The target was UPF0179 protein DRJ38_02500 from a Thermoprotei archaeon.

Target sequence: MAKQKSYESTHPLNRDSENLMKPGKKITLIPLVQARKGEKFIARISLTCRSCPNYSFCAQQLRPGFTYEVKRVRDVKHFCPAAKSYMVIAEVQELPLKIAVLKKYAVEGAIINFPKLQCKRKCSNKIFCLPEGIKSEEKVKILKILPQSLRCPLGYDLAFVLVQPLS

Starting binder sequence: MPESRISEDEARRLLAQILREHGVDEALIRYNGYLYNVRLEPEGDAYLLRIREVSLDDESSSKTFRYDPKTGKISLVSAEAR

All structures and binding effects described here were computed, and none was measured.

Trial 1, R52Y/D57Q, was predicted to be strongly deleterious. In the parent sequence, loop residue Asp57 hydrogen-bonded to target Thr48, while Arg52 in the third strand only grazed target Ala83. The variant could not be placed reliably. Glutamine, longer and uncharged, may have been a poor replacement for aspartate.

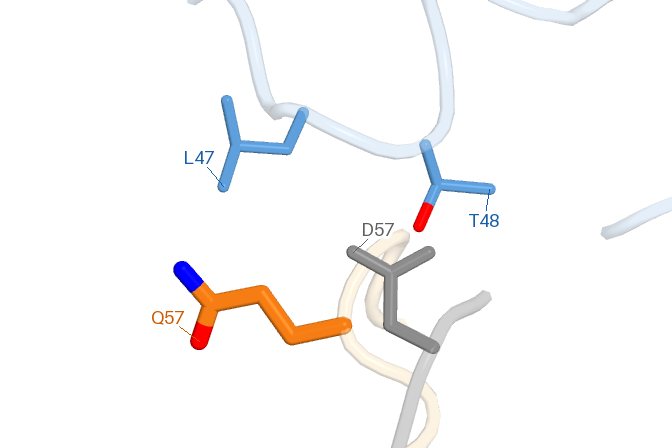
D57Q overlaid on the earlier pose, with the old side chain gray, the new one orange, and target Leu47 and Thr48 blue. Here and below, any dashes link polar atoms that lie close in one sampled model; the text counts only contacts that most of the models share.

In trial 2, R20Q/R30V was also predicted to be strongly deleterious. Binder Arg20, on the helix, had formed a salt bridge with target Glu39. Binder Arg30, in the first strand, had lain against target Pro31 and Phe41 and hydrogen-bonded to the backbone of target Leu29. No dependable pose emerged, perhaps because valine lacks both arginine's reach and its polar tip.

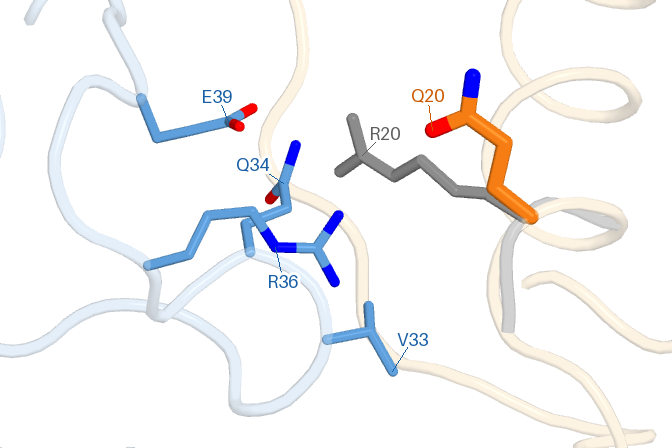
R20Q on the earlier pose, with target Val33, Gln34, Arg36 and Glu39.

The prediction for trial 3, E21S/I29M, was deleterious. Binder loop residue Glu21 had touched target Val33 and paired with target Arg36, whereas binder Ile29 only brushed target Pro31, Val33 and Gln34. The new placement was uncertain, and the two effects could not be separated.

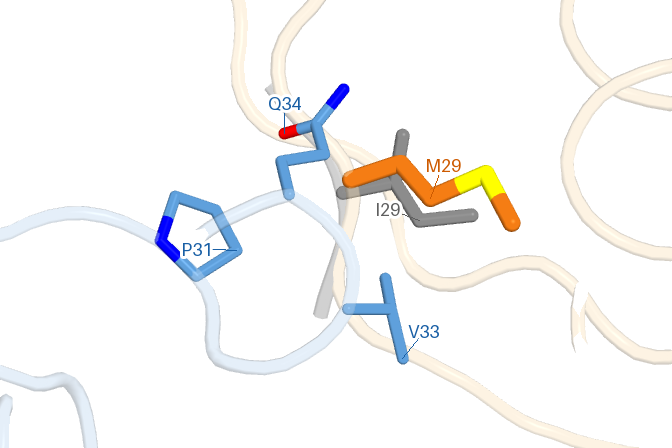
I29M beside target Pro31, Val33 and Gln34.

Trial 4 introduced L28W/R30N, predicted to be deleterious. Leu28 in the binder's first strand had nestled among target Pro31, Ala83, Ser85 and Met87. In a shifted pose, the tryptophan instead met target Val33, Gln34 and Phe41, hydrogen-bonded to Glu39 and paired backbones with Lys40 and Ile42. Binder Asn30 made only glancing contacts, and binder Glu21 and Val54 lost their packing. The new contacts apparently did not make up for the old.

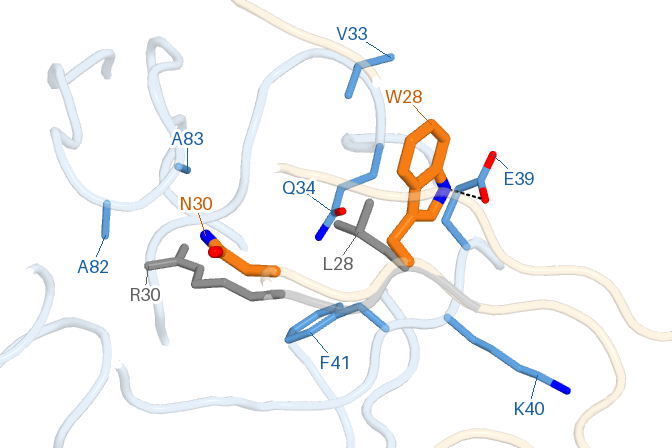
L28W/R30N, with the old binder on the new pose, near target Val33, Gln34, Glu39, Lys40 and Phe41.

Trial 5, L35F/L56A, was predicted to be strongly beneficial. Leu35 in the binder's second strand had scarcely reached target Pro31, but phenylalanine packed against target Pro31, Ala82, Ala83 and Met87. In the binder loop, Ala56 rested on target Thr48, replacing a backbone hydrogen bond. The helix gained hydrogen bonds from Gln17 to target Gln34 and Glu39, and from Arg20 to the backbone of target Val33. The ring plausibly filled out the nonpolar patch, though neither substitution was tested alone. This variant became the parent sequence.

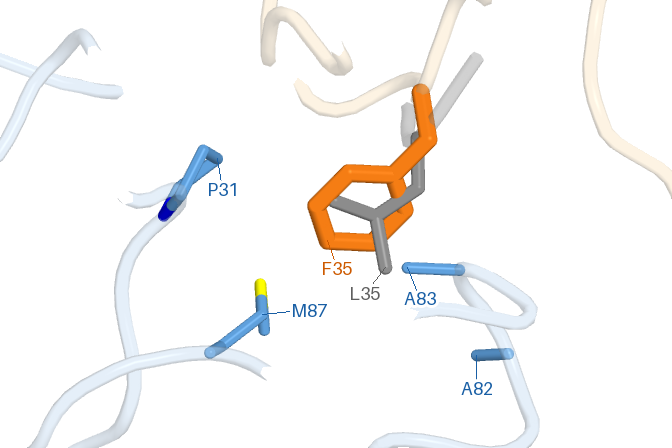
L35F with target Pro31, Ala82, Ala83 and Met87.

For trial 6, R30Y/F35I, the prediction was strongly deleterious. Binder Arg30 had bonded to the backbone of target Leu29, and both replaced residues had covered target Pro31. The model gave no trustworthy pose. Tyrosine probably could not mimic the flexible arginine, nor isoleucine the broad phenyl ring.

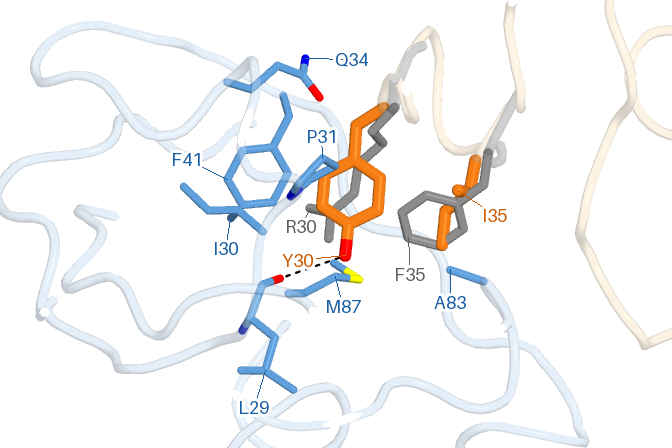
R30Y/F35I with target Leu29, Pro31, Gln34, Phe41, Ala83 and Met87.

L28D/Y34Q, in trial 7, was predicted to be severely deleterious. Binder Leu28 had occupied the patch around target Pro31 and Met87, and Tyr34 in the second strand had leaned on target Arg44. The variant's position was unresolved. Burying a carboxylate on that largely nonpolar patch would likely be costly.

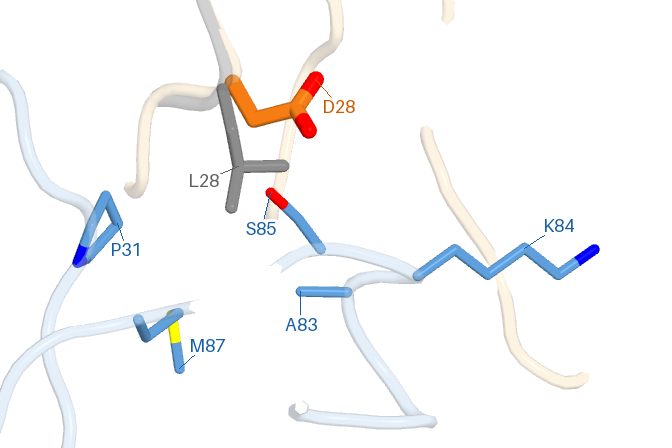
L28D on the earlier pose, with target Pro31, Ala83, Ser85 and Met87.

Trial 8 combined L28V/F35R and was predicted to be strongly deleterious. Both parent residues had packed against target Pro31, Ala83 and Met87. The binder now sat differently, and neither replacement held a lasting contact. Shortening one side chain and charging the other presumably dismantled their shared hydrophobic surface.

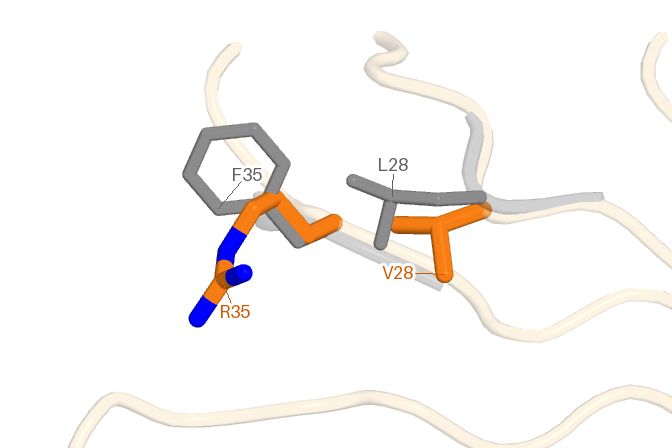
L28V/F35R, with the old binder superimposed on the new pose.

In trial 9, R20Q/V54W was predicted to be highly deleterious. Binder Arg20 had engaged target Val33, Arg36 and Glu39, while loop residue Val54 sat against target Ala83 and Lys84. No reliable arrangement was found. Tryptophan may have been too bulky there, although its effect was not isolated.

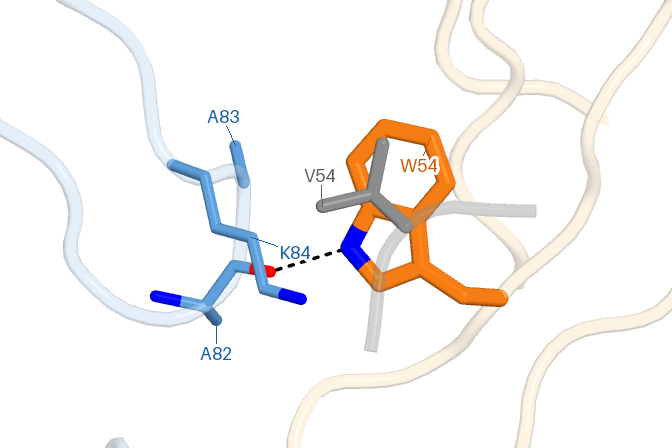
V54W beside target Ala82, Ala83 and Lys84.

Trial 10, L28D/R30A, drew a strongly deleterious prediction. It removed both the leucine lying on target Pro31 and Met87 and the arginine reaching target Leu29 and Phe41. The binder could not be positioned with confidence, consistent with its first strand being a main anchor.

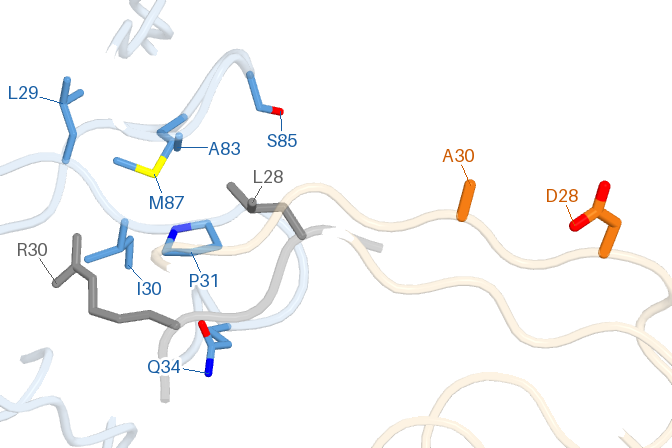
L28D/R30A on the earlier pose, with target Leu29, Pro31, Gln34, Ala83 and Met87.

Trial 11, R20M/E21Q, was predicted to be neutral. Binder Arg20's contacts, including the salt bridge to target Glu39, disappeared, as did Glu21's packing on target Val33, and neither new residue engaged consistently. Binder Gln17 also lost its hydrogen bonds. However, binder Ile18 and His22 now packed against target Val33, with the histidine also bonding to its backbone, which may have compensated. Arg20 thus seemed dispensable, shifting suspicion in trials 2 and 9 toward R30V and V54W. The parent sequence was retained.

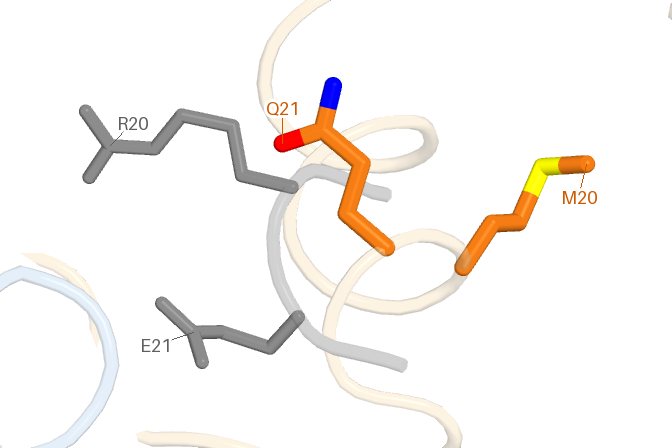
R20M/E21Q, with the old binder laid over the new pose.

The pair in trial 12, A27L/F35L, was predicted to be strongly deleterious. Binder Ala27 in the first strand had touched target Val33, and Phe35 had covered the patch around target Pro31. The pose changed, leaving both leucines without stable contacts. Losing the ring may have undone earlier gains, but the starting design had held its pose with Leu35, so bulk at position 27 was also suspect.

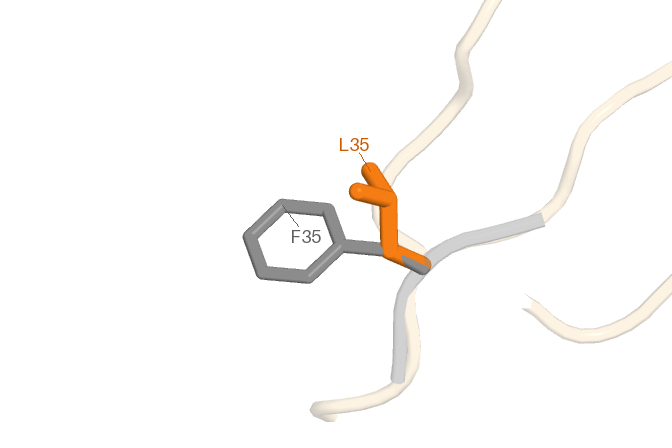
F35L, with the old binder superimposed on the new pose.

Trial 13 introduced I29V/S55L, predicted to be beneficial. Binder loop residue Ser55 had made a backbone hydrogen bond to target Lys84, whereas leucine packed against target Cys49 and Ala82. Nearby, binder Asp57 gained packing with target Ser46 and Leu47 and a hydrogen bond to the latter's backbone. Binder Val29 only skimmed target Gln34, on which isoleucine had rested. Also lost were the hydrogen bonds from Gln17 to target Glu39 and from Arg20 to target Val33, and Arg30's packing on target Pro31. A better-seated loop may have outweighed these losses. Both substitutions entered the parent sequence.

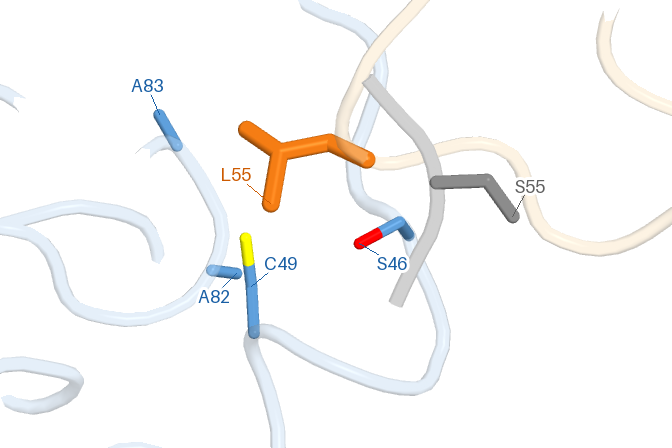
S55L, with the old binder on the new pose, near target Ser46, Cys49, Ala82 and Ala83.

R30E/N32G, in trial 14, was predicted to be strongly deleterious. Binder Arg30 had contacted target Leu29, Gln34 and Phe41, while loop residue Asn32 lay at the fringe of target Ile42 and Arg44. The binder adopted another pose, with neither replacement steadily engaged. Glutamate cannot donate a hydrogen bond to a backbone carbonyl, which may partly explain this.

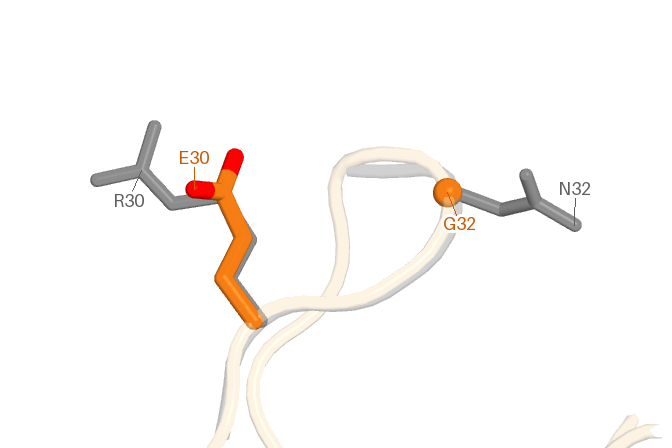
R30E/N32G, with the old binder laid over the new pose.

For trial 15, N32D/D57I, the prediction was severely deleterious. Binder Asn32 had been peripheral, but Asp57 had fitted against target Ser46 and bonded to the backbone of target Leu47. No convincing pose remained, possibly because isoleucine's side chain cannot accept that bond.

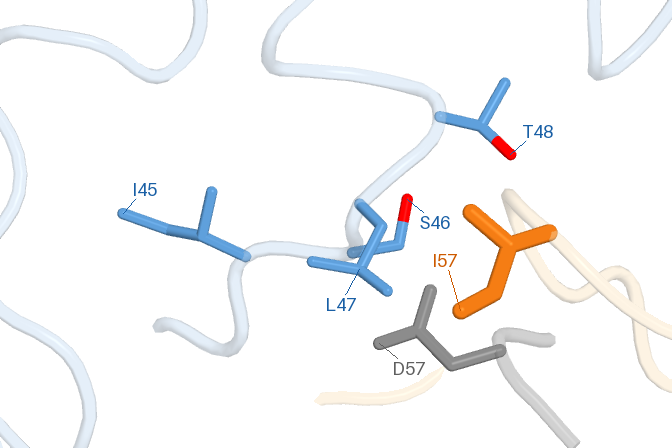
D57I on the earlier pose, with target Ile45, Ser46, Leu47 and Thr48.

Trial 16, A27S/V29M, was predicted to be strongly deleterious. Binder Ala27 had rested on target Val33, and Val29 had made only faint contacts nearby. The variant's placement was uncertain, and these modest contacts did not clearly explain so large an effect. Met29 had, however, also featured in trial 3.

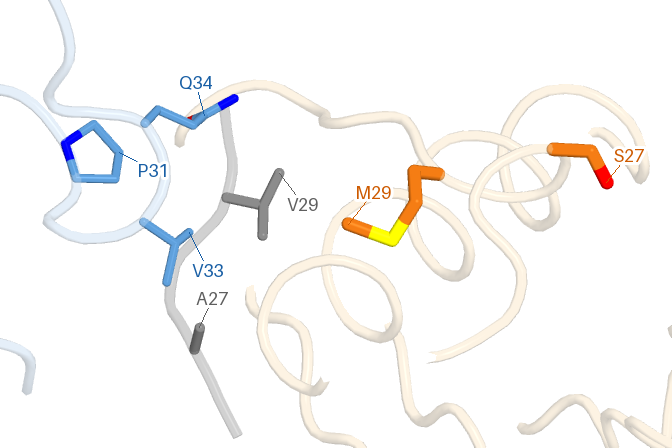
A27S/V29M on the earlier pose, with target Pro31, Val33 and Gln34.

In trial 17, Q17F/D57H was predicted to be highly deleterious. On the binder helix, phenylalanine packed against target Gln34 where glutamine had hydrogen-bonded. Binder His57 merely grazed target Thr48, giving up aspartate's hold on target Ser46 and Leu47. Binder Arg20 regained its bond to target Val33, and Arg30 recovered target Pro31 but lost its bond to target Leu29. Added packing seemed a poor exchange for the lost hydrogen bonds.

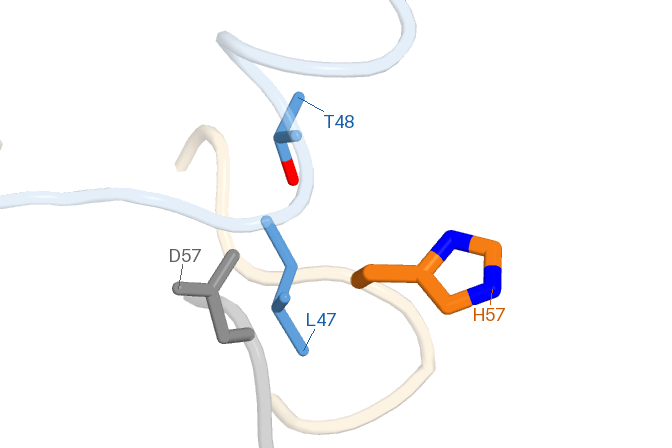
D57H, with the old binder on the new pose, near target Leu47 and Thr48.

Trial 18, G33F/Y34E, was predicted to be strongly deleterious. Binder loop residue Gly33 had lightly touched target Ile42 and Arg44, and Tyr34 had packed along that arginine. Although glutamate could in principle pair with it, no reliable pose resulted. The turn may have needed glycine's flexibility, or the tyrosine ring may have mattered more than charge.

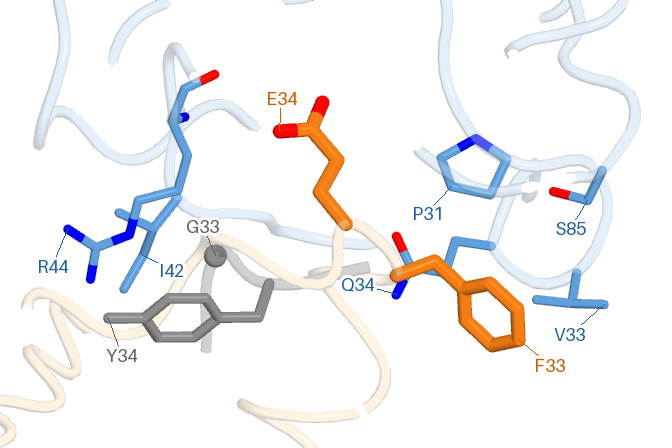
G33F/Y34E with target Pro31, Val33, Gln34, Ile42, Arg44 and Ser85.

The best design came from trial 13 and carried I29V/L35F/S55L/L56A. It was predicted to be far better than the start, with a confidently modelled interface.

Final binder sequence: MPESRISEDEARRLLAQILREHGVDEALVRYNGYFYNVRLEPEGDAYLLRIREVLADDESSSKTFRYDPKTGKISLVSAEAR

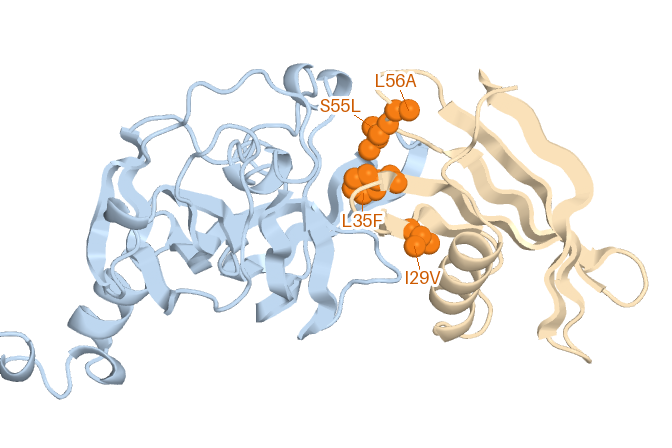
The final complex, with the target pale blue, the binder pale orange and side chains that differ from the start as orange spheres.

Because substitutions came in pairs, preferences at single positions remained inferences. The predictions favored a hydrophobic center, with binder Leu28 and aromatic Phe35 on the patch around target Pro31 and Met87, extended by Val54 on target Ala83 and Leu55 on target Cys49 and Ala82. Around it, they favored polar side chains able to bond to the target backbone: Arg30 to target Leu29 and Asp57 to target Leu47. Small Ala27 against target Val33, Tyr34 along target Arg44 and Gln17 bonding to target Gln34 completed the surface, while the binder's charges at 20 and 21 appeared replaceable. The changes to avoid in the binder, by these predictions, were charged or smaller side chains at 28 and 35, extra bulk at 27, 28, 33 or 54, methionine at 29, and replacement of Arg30, Tyr34 or Asp57.